# Designing a minibinder for the Opy1 PH domain

The target is the PH domain of pleckstrin homology domain protein Opy1 from Schizosaccharomyces pombe.

Target sequence: RVLKSGWLIKKGHATSTKKQLWAVLRRDQLSFYKDEKEYKTKFIFPTQDISAVAYYKEKSPKTFFLYLNEKIIRLIATSNEDAEEWVHVLRSTTG

Starting binder: HLSVPEALRRARPRVAEMERAGAPIPDRIATLLRMTRDMPLEDARQVVRIVAGELGVEVSVPELTPENAARNRAARQ

A model of the two together, with the target as the first chain:
Amino acid sequence: RVLKSGWLIKKGHATSTKKQLWAVLRRDQLSFYKDEKEYKTKFIFPTQDISAVAYYKEKSPKTFFLYLNEKIIRLIATSNEDAEEWVHVLRSTTG
Amino acid sequence: HLSVPEALRRARPRVAEMERAGAPIPDRIATLLRMTRDMPLEDARQVVRIVAGELGVEVSVPELTPENAARNRAARQ
Repeated sequence: RVLKSGWLIKKGHATSTKKQLWAVLRRDQLSFYKDEKEYKTKFIFPTQDISAVAYYKEKSPKTFFLYLNEKIIRLIATSNEDAEEWVHVLRSTTG
Repeated sequence: HLSVPEALRRARPRVAEMERAGAPIPDRIATLLRMTRDMPLEDARQVVRIVAGELGVEVSVPELTPENAARNRAARQ
């Protein structure tokens, strides 16, 4: 069951490379695909591996960060409202 | 392990030191998470909420990661 899906720009913390990906959140996993057809998986993370969700609303209201042990993933939503929805559902899903 | 007041006493100066050194906020949050990882989950959440809030960042620490589950077991001993 899909809790939320949509386009996100993903940046690694240590890299300048960014990719627009179709993100799909389920209770047990967060998946990133090339597009909304979901045939080509780029990344999959178990939701249990998310150690924190950070939202820097005032300076980057479209941007939130996922902490995966020592890895920091920056995600950029299409709007401020979409970022808030992503943060809300991630917090709800991960407890 | 640390009490909430003791963790705040240690975390605030460390985060301020990182700020003076020019460390980006995401790195300051990572350090805060490391400093609180051996605390009971609700204590860790309280410290993280307070210190990250002082940086203008809303940070949540999930209950159900394997790391958090191990932290909770250690805190009961």

Every structure and outcome here is a computed prediction, with no binding measurements behind it.

## Design 1: D27T

Problem: D27, in the binder's second helix, hydrogen bonds to target H13. What happens when it becomes threonine?

Solution: Predicted binding is essentially unchanged, and the starting design remains the parent. T27 loses the hydrogen bond and only grazes target I72, suggesting that the bond contributes little.

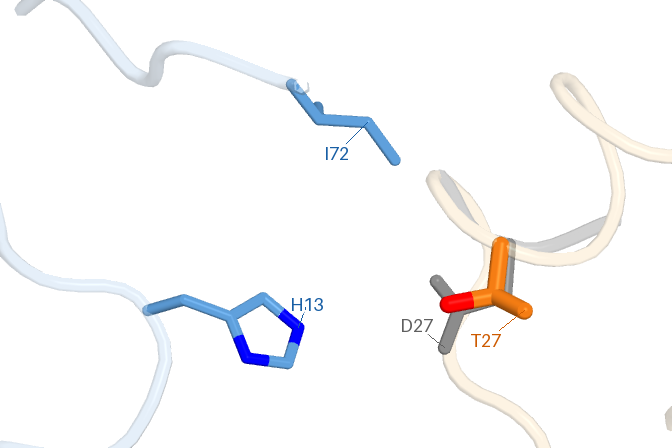
D27T near target H13 and I72, with the old side chain gray, the new one orange and target residues blue. In every panel, a dashed line is a polar contact in that particular model; the text counts only contacts that most of the models share.

## Design 2: P62S

Problem: Binder loop residue P62 rests against target I50, S51 and T94. How does serine compare?

Solution: Predicted affinity increases, and this design becomes the parent. S62 hydrogen bonds to the backbones of target I50 and T94 and pairs its own backbone with S51. Binder E63 and T65 also gain contacts with target G95 and S51, respectively. Serine offers a hydroxyl and a backbone NH, both absent from proline, which probably explains the gain.

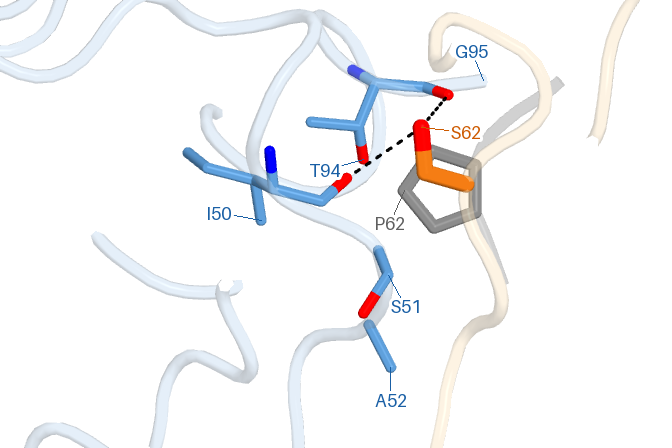
P62S with target I50, S51, A52, T94 and G95.

## Design 3: S62H

Problem: Binder S62 hydrogen bonds to the backbones of target I50, S51 and T94. What does histidine do here?

Solution: Predicted binding is weaker, so serine stays. H62 touches more of the target, including A52, V53 and G95, and binder R71 gains a salt bridge to target D49. However, the bond to I50 disappears, as does the backbone bond between binder E63 and target T94. The bulky ring may be displacing the loop.

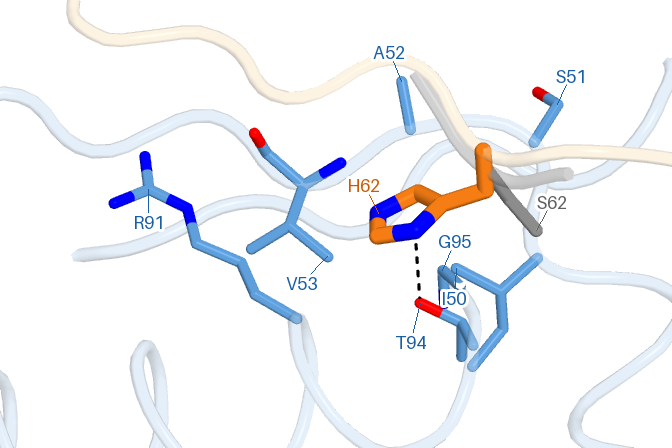
S62H among target I50, S51, A52, V53, T94 and G95.

## Design 4: S62G

Problem: The side chain of binder S62 nestles against target S51 and T94. What if glycine takes its place?

Solution: This design is a poorer predicted binder and is set aside. G62 keeps only the backbone bond with target S51, and the contacts gained by binder E63 and T65 vanish. The serine side chain evidently matters, and glycine may also loosen the loop.

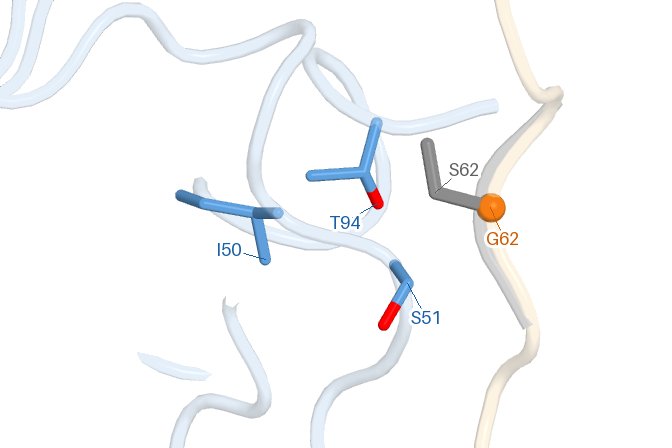
S62G beside target I50, S51 and T94.

## Design 5: E63Q

Problem: Binder loop residue E63 shares a backbone hydrogen bond with target T94 and touches G95. What follows from swapping its acid for an amide?

Solution: Predicted binding is stronger, and the new parent carries both P62S and E63Q. Q63 keeps those contacts and adds a hydrogen bond to the backbone of target G95. A likely reason is that glutamine can donate a hydrogen bond to a backbone oxygen, which charged glutamate cannot.

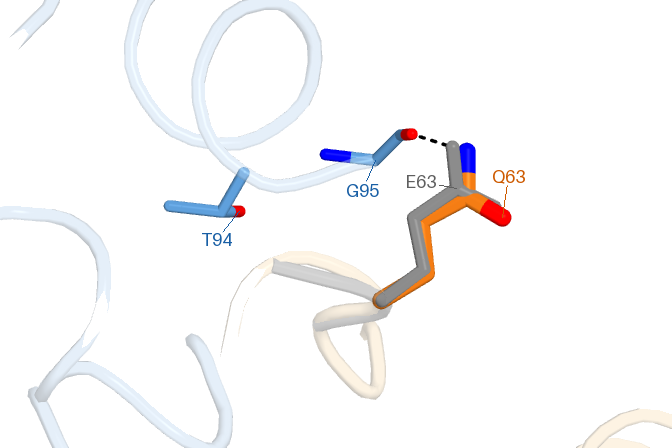
E63Q next to target T94 and G95.

## Design 6: I29F

Problem: I29, in the binder's second helix, leans on target Y67. How does phenylalanine fare against this tyrosine?

Solution: Predicted affinity decreases sharply, and I29 is retained. The complex cannot be modelled reliably, so there are no new contacts to interpret. The ring may be too large for the space, but that is conjecture.

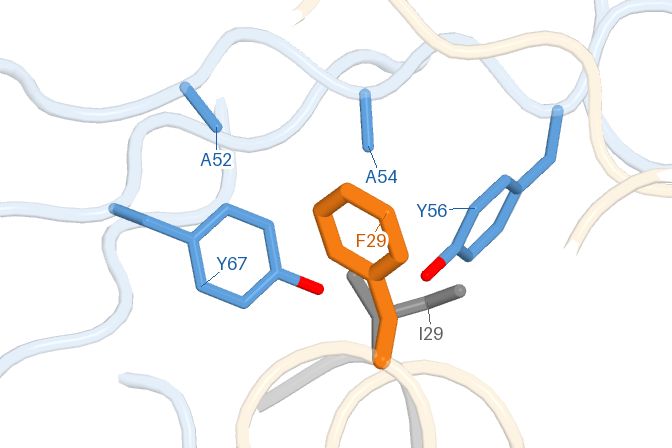
I29F with target A52, A54, Y56 and Y67.

## Design 7: E58L

Problem: Binder strand residue E58 pairs its backbone with target Y55 and forms a salt bridge with R91. What is the effect of leucine?

Solution: Predicted affinity holds about level, and the parent stands. L58 loses the salt bridge but preserves the backbone bond, so the charge pair appears dispensable.

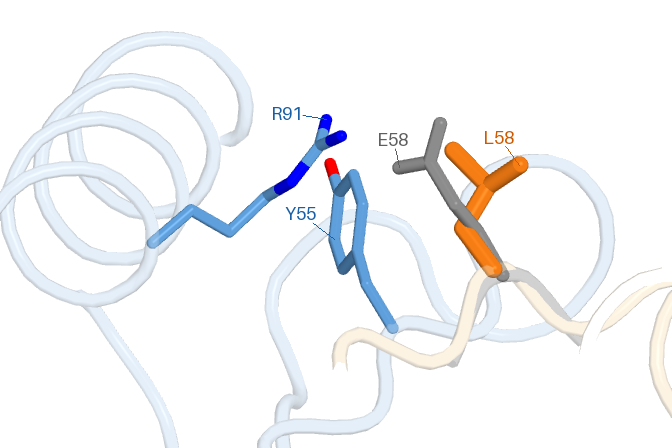
E58L near target Y55 and R91.

## Design 8: S62D

Problem: Binder S62 bonds to the target backbone at I50, S51 and T94. How does another short polar residue, aspartate, perform?

Solution: Predicted binding is much weaker, and the substitution is dropped. D62 still bonds to target S51 and T94 but loses I50, while binder Q63 loses its hold on target T94 and G95. A carboxylate probably sits badly among backbone oxygens that a hydroxyl can satisfy.

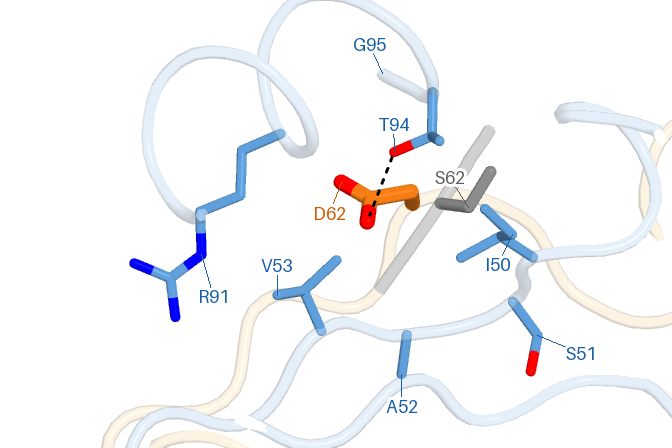
D62 and the serine it replaces in S62D, among target I50, S51, V53, R91, T94 and G95.

## Design 9: P26L

Problem: P26, in the binder's second helix, touches target H13, Y56, F65 and I72, and its backbone hydrogen bonds to Y67. What does leucine change?

Solution: Predicted binding stays much the same, so the parent keeps proline. L26 retains everything except the contact with target Y56. This largely hydrophobic patch seems to accept either nonpolar side chain.

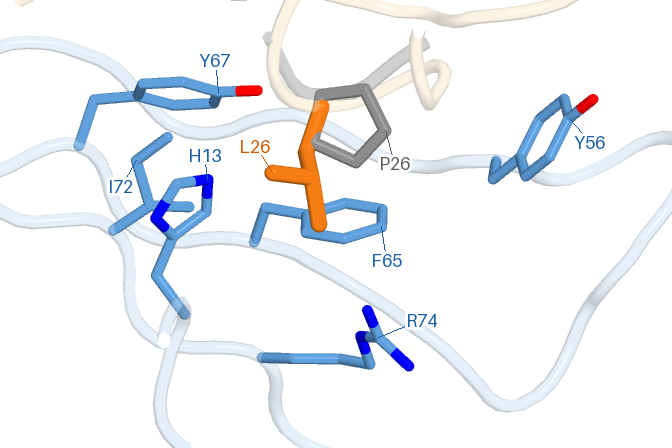
P26L with target H13, Y56, F65, Y67 and I72.

## Design 10: S62P

Problem: Binder S62 bonds to target I50, S51 and T94. With Q63 now beside it, what does restoring proline do?

Solution: Predicted affinity decreases, and S62 remains. P62 touches target S51 and T94 without hydrogen bonding, and binder Q63 loses its bond to target G95. Serine may therefore help position its neighbour as well as make its own bonds.

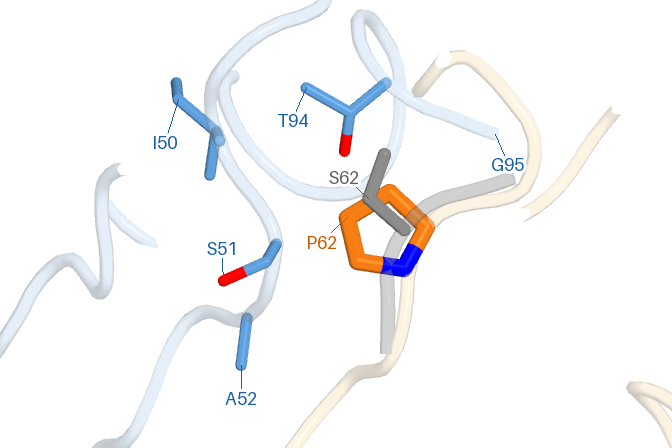
S62P beside target I50, S51, A52, T94 and G95.

## Design 11: V57K

Problem: V57, in the loop before the binder's strand, lies against target A54 and Y56. What happens with lysine?

Solution: The result is a far poorer predicted binder, and valine is kept. K57 touches target Y56 but no longer A54, although binder I29 gains a contact with Y56. A long, charged side chain is probably a poor replacement for a compact one on this nonpolar surface.

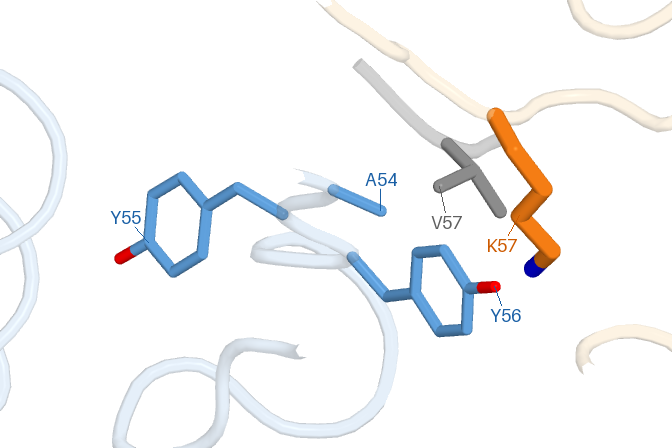
V57K near target A54, Y55 and Y56.

## Design 12: E58Q

Problem: Binder E58 makes a backbone bond with target Y55 and a salt bridge with R91. How does neutral glutamine compare?

Solution: There is no appreciable change in predicted affinity, and E58 stays. Q58 keeps the backbone bond, touches target Y55 and hydrogen bonds to R91. Glutamate, leucine and glutamine all perform alike, which suggests that the strand pairing they share matters more than the side chain.

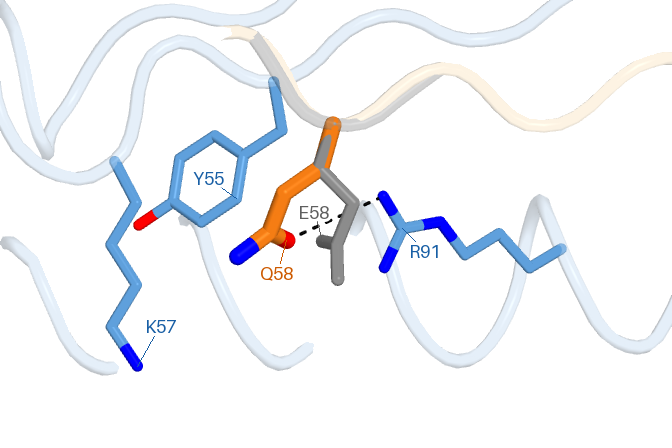
E58Q with target Y55, K57 and R91.

## Design 13: S62V

Problem: Binder S62 fits against target S51 and T94 and bonds to the backbones of these and I50. What does valine do in this space?

Solution: Predicted affinity decreases steeply, leaving the parent in place. V62 touches all three residues but bonds only with S51. Binder Q63 shifts away from target T94 and G95 toward Q48 and S51. A branched side chain with no hydroxyl probably leaves backbone oxygens unsatisfied and pushes the loop aside.

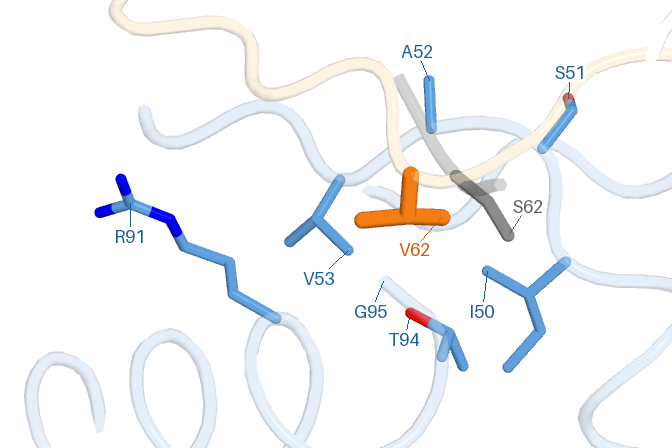
S62V among target I50, S51, A52, V53, T94 and G95.

## Design 14: P66L

Problem: P66, in the binder's fourth helix, only brushes target Q48. What is the consequence of leucine here?

Solution: Predicted binding is weaker, so proline stays. L66 makes no consistent contact with the target, and binder Q63 loses its bond to target G95. Direct contacts explain little, but proline's rigidity may help shape the preceding loop.

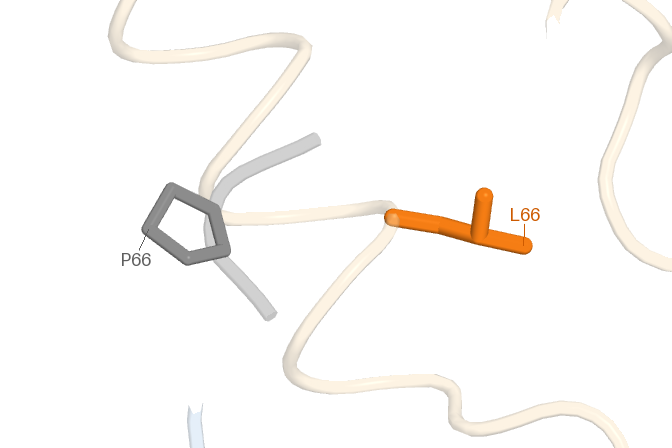
P66L, with the parent laid onto the new pose and no target residue near enough to draw.

## Design 15: V61L

Problem: Binder strand residue V61 makes only glancing contact with target S51 and A52. How does the longer leucine fare?

Solution: Predicted affinity is about the same, and V61 is retained. L61 touches the same residues just as lightly, so the extra carbon seems to add nothing to the interface.

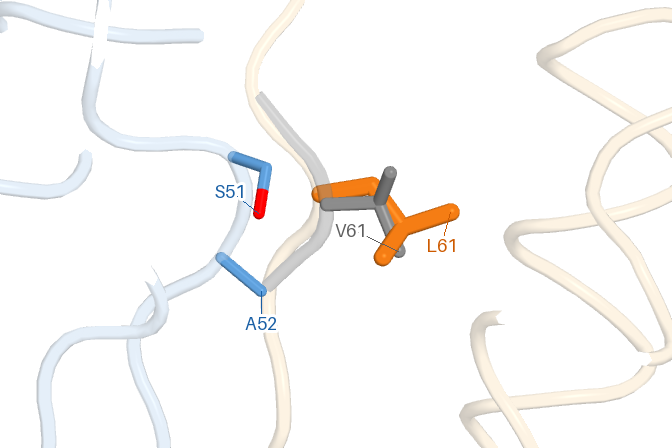
V61L beside target S51 and A52.

## Design 16: V59I

Problem: V59, in the same binder strand, sits against target A54. What does isoleucine's additional carbon do?

Solution: Predicted binding is much weaker, and the parent keeps valine. I59 touches target A52 as well as A54, and binder N68 reaches target Q48, but binder Q63 loses its bond to target G95. These changes do not readily explain so large a drop. One possibility is that the fit is too tight for extra bulk.

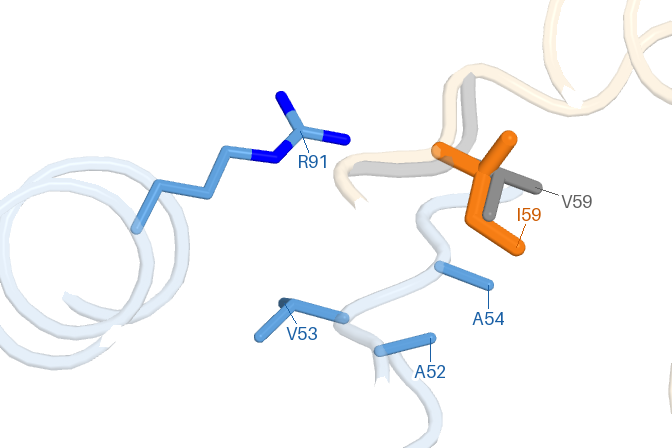
V59I with target A52, V53, A54 and R91.

## Design 17: I25F

Problem: I25, in the binder's second helix, rests on target Y56. What happens with an aromatic ring in its place?

Solution: Predicted binding is neither clearly stronger nor weaker, so the parent is unchanged. F25 touches target Y56 and F65, while binder P26 loses contact with Y56. The gain and loss may offset each other.

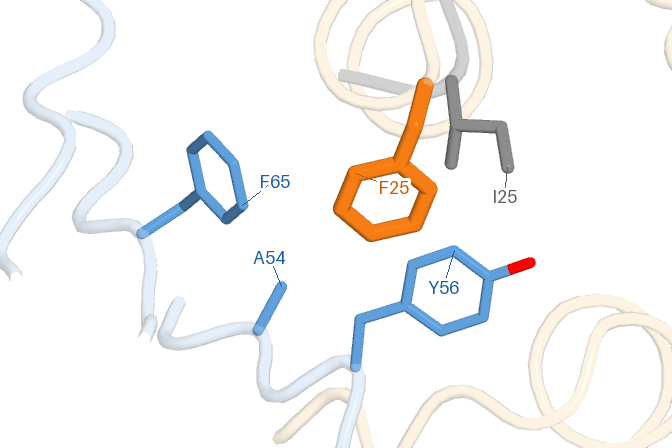
I25F near target A54, Y56 and F65.

## Design 18: S62T

Problem: Binder S62 bonds to the backbones of target I50, S51 and T94. How does threonine, with a hydroxyl plus a methyl group, compare?

Solution: This design is a poorer predicted binder, and serine is kept. T62 bonds to target I50 and S51 but not T94, and binder Q63 loses its bond to target G95. The methyl group probably forces the hydroxyl into a less favorable position.

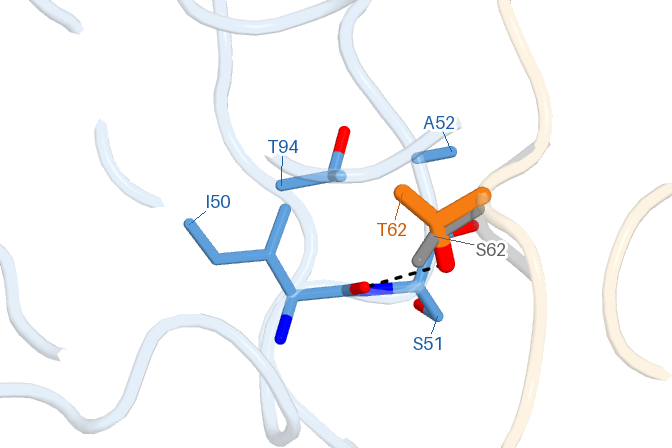
S62T beside target I50, S51, A52 and T94.

## What this target wants from a binder

The best design is Design 5, which carries P62S and E63Q and is a better predicted binder than the starting sequence.

Final binder: HLSVPEALRRARPRVAEMERAGAPIPDRIATLLRMTRDMPLEDARQVVRIVAGELGVEVSVSQLTPENAARNRAARQ

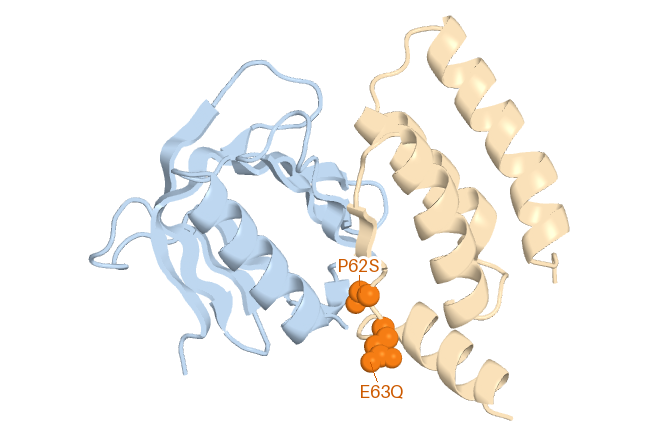
The whole final complex, with the target pale blue, the binder pale orange and the substituted side chains as orange spheres.

The predictions favor a binder loop that hydrogen bonds to the target backbone at I50, S51, T94 and G95. Binder position 62 prefers serine, apparently for its small size and uncharged hydroxyl. Proline, histidine, glycine and threonine weaken predicted binding, and aspartate and valine do so severely. Glutamine is favored over glutamate at binder position 63, and proline over leucine at 66.

In the models, the binder's strand pairs with target V53 and Y55 through the backbones of S60 and E58, and the charge at 58 seems optional. Binder V57 and V59 cover target A54, while binder I29 meets target Y67. The predictions favor keeping these three compact and nonpolar, avoiding lysine at 57, isoleucine at 59 and phenylalanine at 29. Binder positions 25, 26, 27 and 61 tolerate the substitutions tried without benefiting from them. Across these designs, additional contacts alone do not bring stronger predicted binding, and both gains come with new hydrogen bonds to the target's backbone.